# Minibinder design against a DUF2129 domain-containing protein

The target is a DUF2129 domain-containing protein from Mycoplasmatota.

Target sequence: MIQRKGIIVFYQSPKVIAEVERLGVHVTYKNENRNYLAGYVDATQFDKIKKLIETVKNVRKVEESLADMKDLDFED

Starting binder sequence: HRLLRIKKLLKRIAKNVPKLIRIMRRLLKKGASKANIINAQLVFARYLVRKVRQEPKVKEKVIQMMNQLKNVTPDVYEITMEAFEYALKQ

All structures and binding effects here are computational predictions, with no experimental measurement behind them.

## Candidate 1

Phenylalanine in place of binder Tyr47 and arginine in place of Ala83 were computed to be strongly negative for binding against the parent sequence (the best design so far, here the starting one). No reliable complex emerged. Tyr47, in helix 2, had rested against target Phe74 and Glu75, and Ala83, in helix 4, against target Tyr29. A long, charged arginine may have suited that aromatic contact poorly.

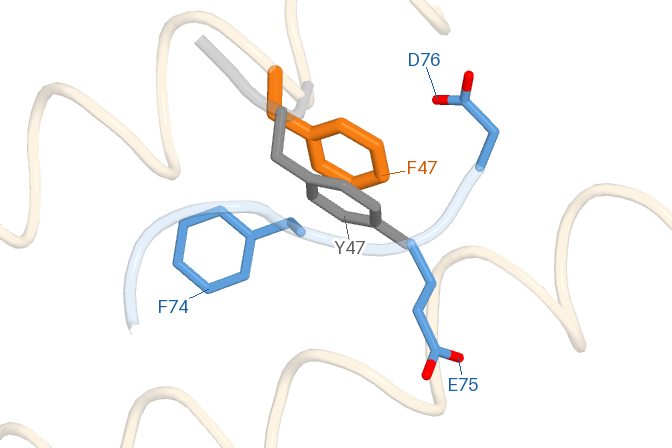
Phenylalanine in place of Tyr47 near target Phe74, Glu75 and Asp76, with the old side chain gray, the new one orange and target residues blue. Each close-up shows one of several predicted models, with close polar atoms joined by dashes; the text follows the consensus of the predictions, so the two can differ.

## Candidate 2

Our model estimated that valine in place of Tyr47 and histidine in place of Arg50 greatly diminished binding, leaving the pose uncertain. Arg50 had formed a salt bridge from helix 2 to target Glu75. Histidine is shorter and mostly uncharged, and valine lacks tyrosine's reach, so both probably weakened the hold on this loop.

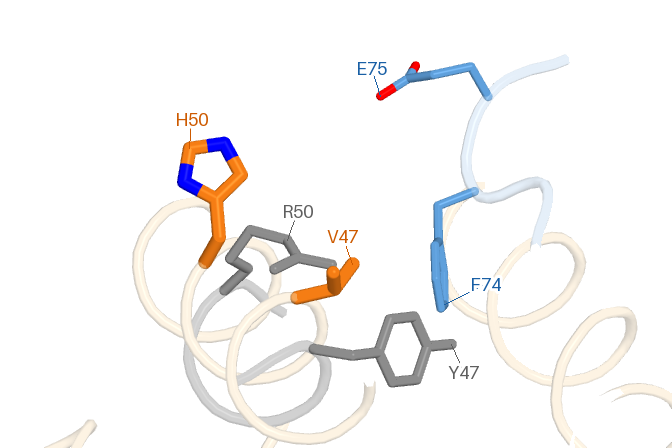
Valine in place of Tyr47 and histidine in place of Arg50, with target Phe74 and Glu75.

## Candidate 3

Introduced into the parent sequence, proline in place of Leu42 and phenylalanine in place of Glu78 produced a large predicted loss in binding. No dependable pose was found. Proline could have disrupted helix 2 where Leu42 met target Tyr29, and phenylalanine could not reproduce Glu78's salt bridge from helix 4 to target Arg34.

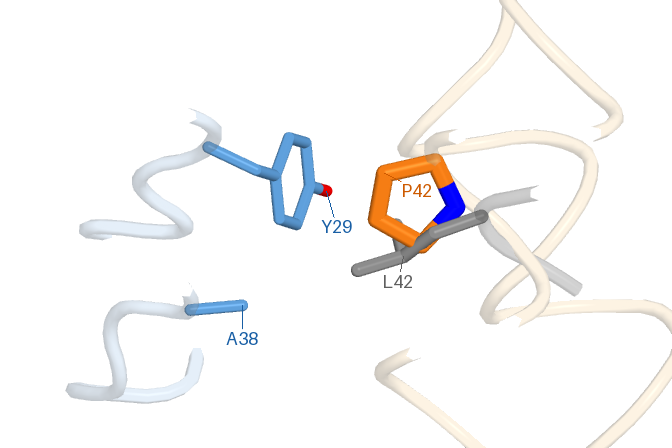
Proline in place of Leu42, with target Tyr29 and Ala38.

## Candidate 4

Glutamine in place of Arg26 and phenylalanine in place of Tyr47 were computed to be negative for binding. Neutral Gln26 gave up helix 1's salt bridge to target Asp71. Phe47 kept target Phe74 but lost Glu75, suggesting a role for the tyrosine hydroxyl. Binder Leu27 gained contact with target Leu66, apparently too little to compensate.

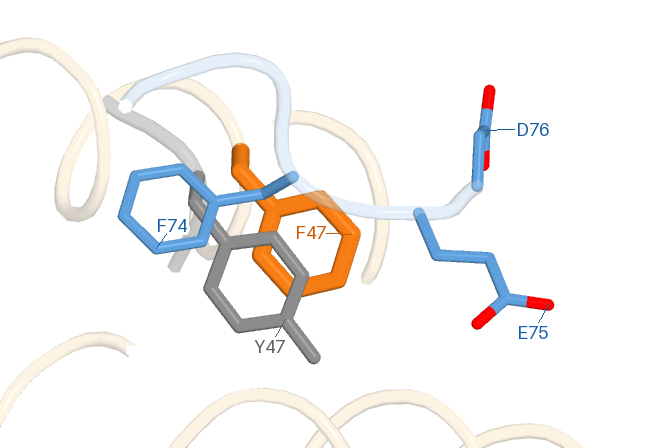
Phenylalanine in place of Tyr47, with target Phe74, Glu75 and Asp76.

## Candidate 5

Our model estimated that tryptophan in place of both Asn36 and Tyr86 left binding about the same. In helix 2, Asn36 had packed against target Leu66 and hydrogen-bonded to its backbone; Trp36 bonded to the target's Glu64 backbone instead and lay against Ser65 and Ala67. In helix 4, Trp86 kept target Tyr29 and traded Lys30 for Thr28. These exchanges may have balanced out, and neither change was kept.

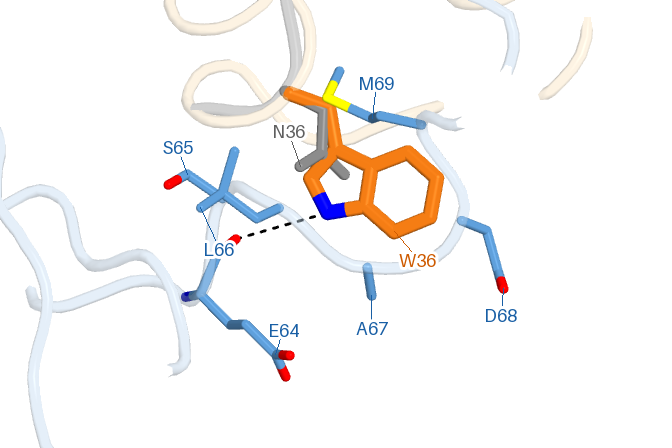
Tryptophan in place of Asn36, with the target stretch from Glu64 to Met69.

## Candidate 6

Introduced into the parent sequence, histidine in place of both Ser33 and Ile38 produced a steep drop in predicted binding. The binder could not be placed reliably. Ser33, in a loop, had hydrogen-bonded to target Glu63. Ile38, in helix 2, had covered target Ile8, Phe10 and Tyr36, a hydrophobic strand surface likely to disfavor a polar ring.

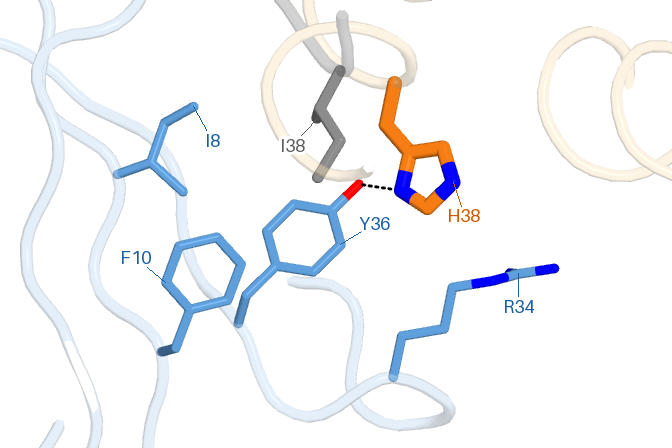
Histidine in place of Ile38, with target Ile8, Phe10, Arg34 and Tyr36.

## Candidate 7

Arginine in place of Lys34 and isoleucine in place of Phe44 were computed to be strongly negative for binding, with no settled pose. In helix 2, Lys34 had lain against target Phe10, and Phe44 against target Phe74. Arginine preserved the charge, while isoleucine removed an aromatic pairing, which may have mattered more.

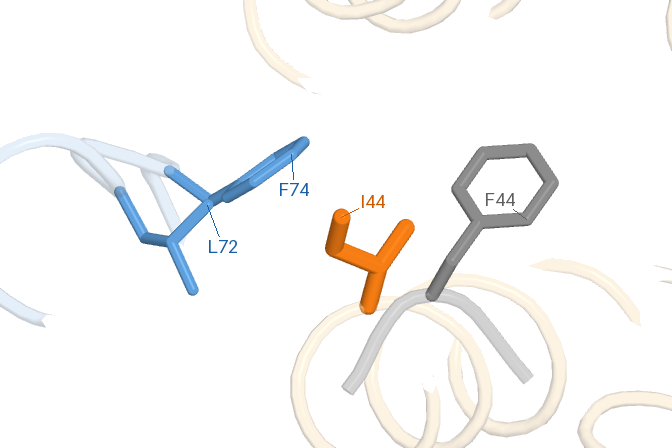
Isoleucine in place of Phe44, with target Leu72 and Phe74.

## Candidate 8

Our model estimated that lysine in place of Arg46 and histidine in place of Tyr86 sharply diminished binding. The complex was left unresolved. Arg46, in helix 2, had hydrogen-bonded to target Thr28, and lysine offers less reach and fewer donors. Histidine also presented a smaller ring where Tyr86 had met target Tyr29 and Lys30.

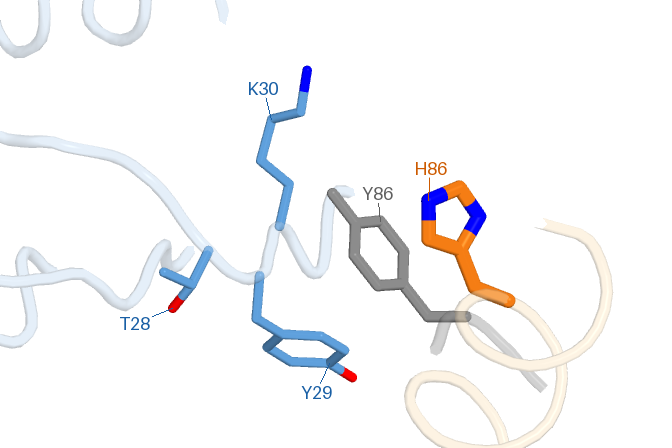
Histidine in place of Tyr86, laid onto the earlier design's pose, with target Thr28, Tyr29 and Lys30.

## Candidate 9

Introduced into the parent sequence, methionine in place of Leu20 and isoleucine in place of Ala83 produced a predicted gain in binding. Each kept its partner: target Phe74 for Met20 in helix 1, and target Tyr29 for Ile83. Flexible methionine and bulkier isoleucine may have fitted those rings more closely, though their contributions were not separated. Binder Ala35 and Ala40 gained contacts with target Ser65 and Leu72, respectively, while binder Ser33 lost its hydrogen bond to target Glu63. This candidate became the parent sequence.

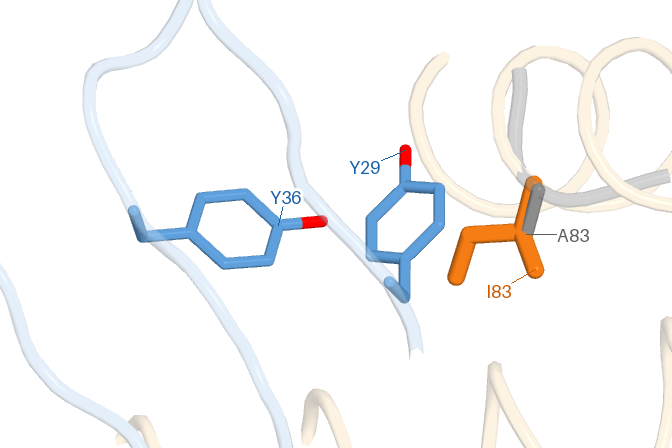
Isoleucine in place of Ala83, with target Tyr29 and Tyr36.

## Candidate 10

Asparagine in place of Lys19 and phenylalanine in place of Tyr86 were computed to be negative for binding. From helix 1, Lys19 had hydrogen-bonded to the backbone of target Asp71 and Asp73 and leaned on Phe74; the shorter asparagine made no lasting contact. Phe86 still met target Tyr29. Binder Asn16 lost its bond to the target's Phe74 backbone, and binder Tyr47 and Arg50 lost target Glu75, suggesting that the whole loop had loosened.

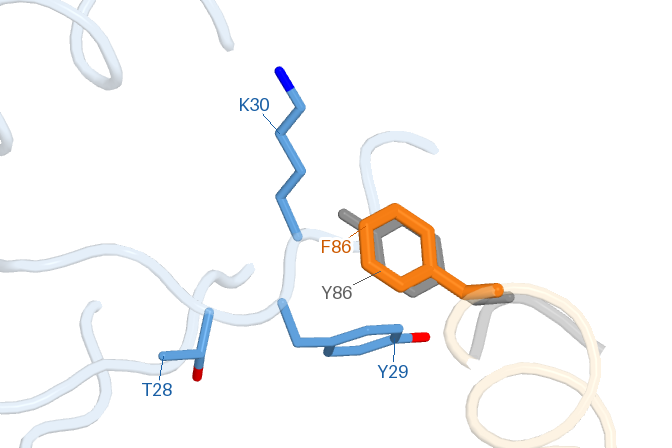
Phenylalanine in place of Tyr86, with target Thr28, Tyr29 and Lys30.

## Candidate 11

Our model estimated that lysine in place of Arg46 and phenylalanine in place of Tyr86 greatly diminished binding. Arg46 had hydrogen-bonded to both the side chain and backbone of target Thr28, which lysine only grazed. Binder Lys19 also lost its bond to the target's Asp71 backbone. Phe86 retained target Tyr29. Since Candidate 10 shared Phe86 and fell less, losing Arg46 appeared costlier than losing Lys19.

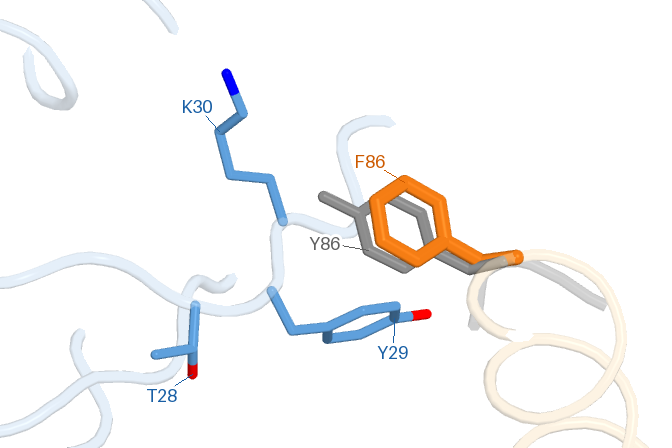
Phenylalanine in place of Tyr86, beside target Thr28, Tyr29 and Lys30.

## Candidate 12

Introduced into the parent sequence, tyrosine in place of Ala40 and isoleucine in place of Tyr47 produced a large predicted loss in binding. No trustworthy pose remained. Ala40, in helix 2, had touched target Leu72, perhaps leaving little room for a ring. Isoleucine also removed the aromatic side chain that had spanned target Phe74 and Glu75.

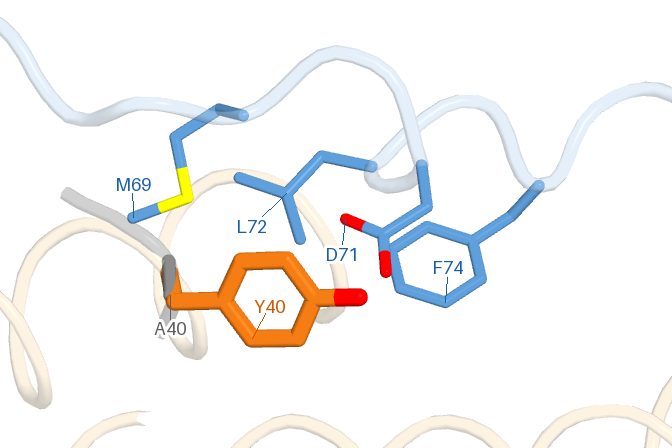
Tyrosine in place of Ala40, laid onto the earlier design's pose, with target Met69, Asp71, Leu72 and Phe74.

## Candidate 13

Valine in place of Ala40 and methionine in place of Phe44 were computed to be strongly negative for binding. They still met target Leu72 and Phe74, respectively, so their own contacts did not explain the drop. Elsewhere, binder Asn16 shifted its backbone partner from target Phe74 to Glu75, and binder Lys51 gained a salt bridge to target Asp76. Binder Ala35 lost its backbone hydrogen bond to target Glu63, perhaps a sign that helix 2 sat less well.

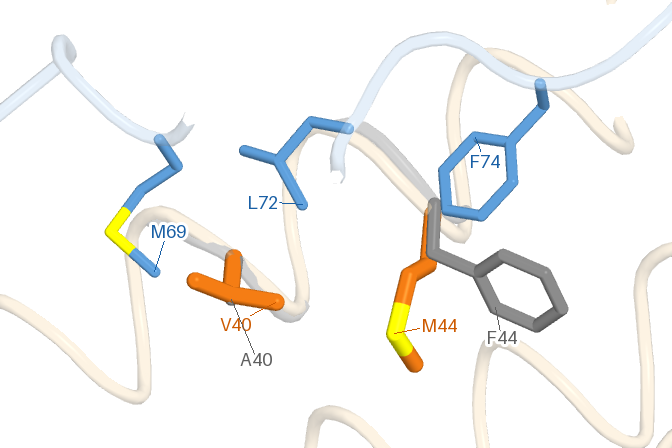
Valine in place of Ala40 and methionine in place of Phe44, with target Met69, Leu72 and Phe74.

## Candidate 14

Our model estimated that phenylalanine in place of Ile38 and arginine in place of Val43 severely diminished binding, with no clear docking arrangement. Phenylalanine may have crowded Ile38's site on target Phe10 and Tyr36. Arginine put a charge where Val43, in helix 2, had met the hydrophobic target residues Leu72 and Phe74.

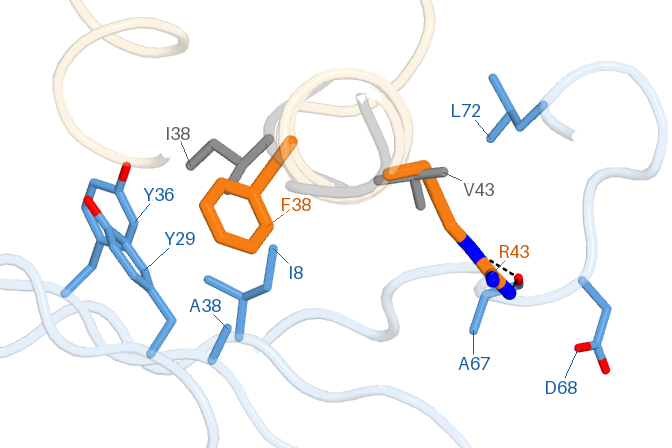
Phenylalanine in place of Ile38 and arginine in place of Val43, with target residues including Ile8, Tyr29, Tyr36 and Leu72.

## Candidate 15

Introduced into the parent sequence, aspartate in place of Ser33 and proline in place of Ala35 produced a large predicted loss in binding. The pose became unreliable. Ala35, early in helix 2, had nestled against target Ile8, Glu63 and Ser65, hydrogen-bonding to Glu63 through its own backbone. Proline has no amide hydrogen to donate, and Asp33 may have repelled that same glutamate.

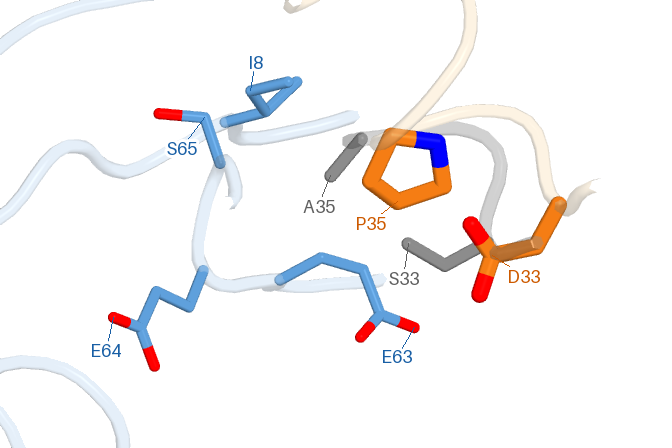
Proline in place of Ala35 and aspartate in place of Ser33, with target Ile8, Glu63, Glu64 and Ser65.

## Candidate 16

Histidine in place of Asn36 and leucine in place of Glu78 were computed to be negative for binding. His36 lost target Leu66 and only brushed Glu64, without the substitute hydrogen bond that tryptophan had found. Leu78 gave up the salt bridge to target Arg34. Binder Ser33 regained its bond to target Glu63, but binder Ala35 lost its own.

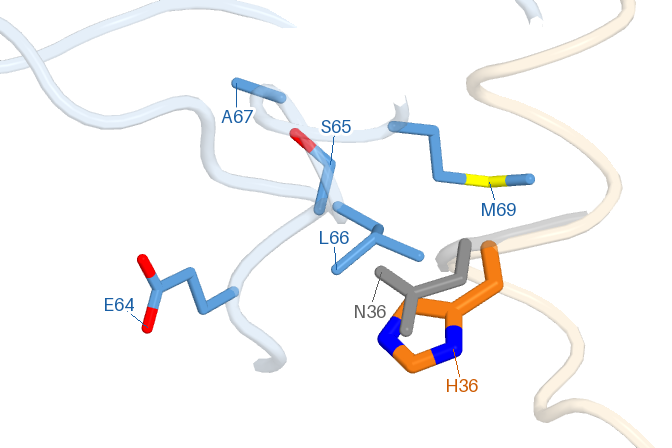
Histidine in place of Asn36, with target Glu64, Ser65, Leu66, Ala67 and Met69.

## Candidate 17

Our model estimated that asparagine in place of Arg26 and valine in place of Tyr86 greatly diminished binding. Neither shorter side chain held a contact, removing the salt bridge to target Asp71 and this position's packing against target Tyr29. The pose shifted: binder Leu27 and Lys30 met target Leu66, while binder Lys34 and Ala35 lost target Phe10 and Glu63, respectively.

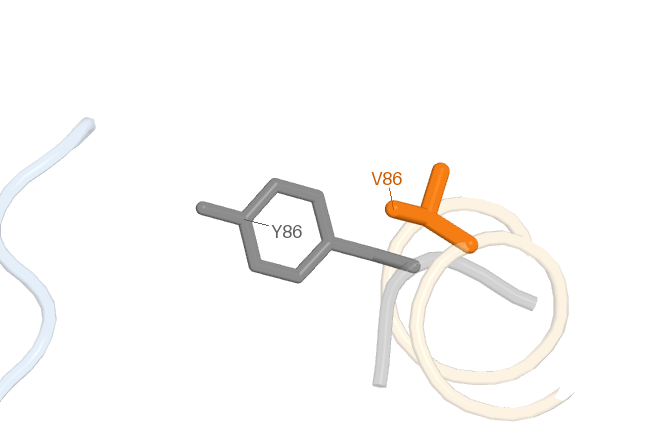
Valine in place of Tyr86, with the old binder laid onto the new pose and no target residue near enough to draw.

## Candidate 18

Introduced into the parent sequence, histidine in place of Ala35 and glutamate in place of Tyr86 produced a steep fall in predicted binding. No convincing complex formed. Histidine was probably too bulky for alanine's niche among target Ile8, Glu63 and Ser65, and glutamate offered target Tyr29 a charge instead of a ring.

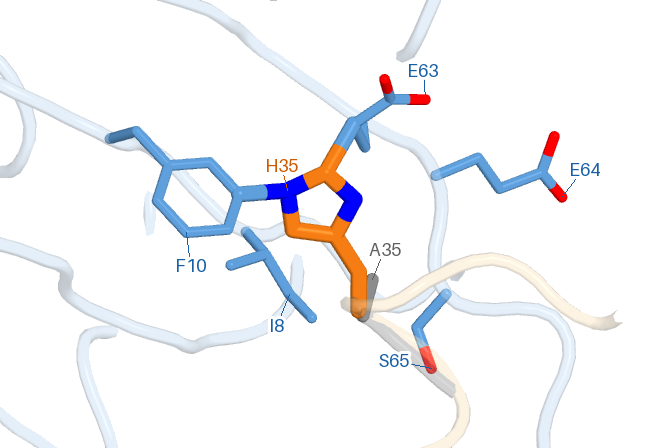
Histidine in place of Ala35, with target Ile8, Phe10, Glu63, Glu64 and Ser65.

## Candidate 19

Tryptophan in place of Tyr86 and histidine in place of Ala87 were computed to be positive for binding. Trp86 kept target Tyr29, and His87 reached it too, where alanine had made no consistent contact. Two rings from helix 4 plausibly covered that tyrosine more fully, though neither change was tried alone. Both were kept.

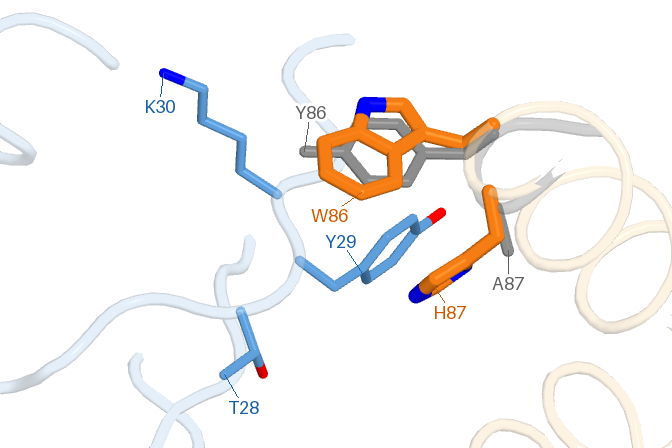
Tryptophan in place of Tyr86 and histidine in place of Ala87, with target Thr28, Tyr29 and Lys30.

## The final design

Candidate 19 was the best overall, carrying Met20, Ile83, Trp86 and His87. Its interface was modelled confidently, and its predicted binding far exceeded that of the starting design.

Final binder sequence: HRLLRIKKLLKRIAKNVPKMIRIMRRLLKKGASKANIINAQLVFARYLVRKVRQEPKVKEKVIQMMNQLKNVTPDVYEITMEIFEWHLKQ

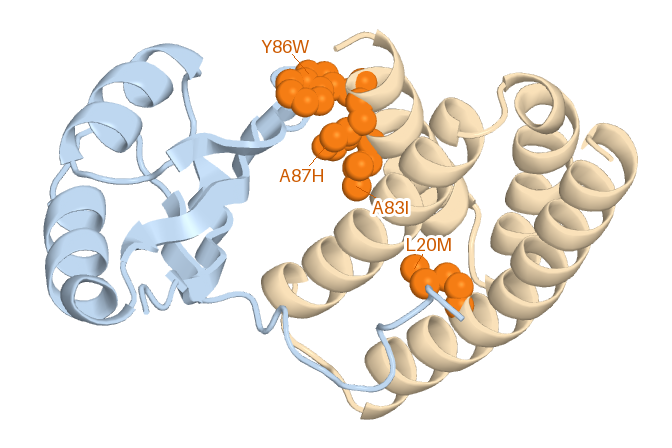
The final complex, with the target pale blue, the binder pale orange and side chains that differ from the start as orange spheres.

## What the predictions favor

Every candidate carried two changes, so preferences at individual positions are inferences.

The predictions favored hydrophobic and aromatic cover over two target regions. Target Tyr29 was met by binder Leu42, Ile83, Trp86 and His87, and both improvements added bulk there. Target Leu72 and Phe74 were enclosed by binder Met20, Ile23, Ala40, Val43, Phe44 and Tyr47. A further patch, target Ile8, Phe10 and Tyr36, suited a small residue at binder position 35 and isoleucine at 38.

Around these, the predictions favored long basic side chains facing the target's acidic loop: binder Lys19 to its backbone, Arg26 to Asp71, and Arg50 and Lys51 to Glu75. Binder Glu78 and Glu82 paired with target Arg34. Hydrogen bonds from binder Arg46 to target Thr28, Ala35 to Glu63, and Asn36 to Leu66 also appeared worth preserving.

The predictions argued against proline in helix 2, larger residues at binder positions 35 and 40, charge at 43, 83 or 86, and shortening the basic side chains. Every candidate that replaced Phe44 or Tyr47, or put anything smaller than tyrosine at position 86, was also predicted to bind more weakly.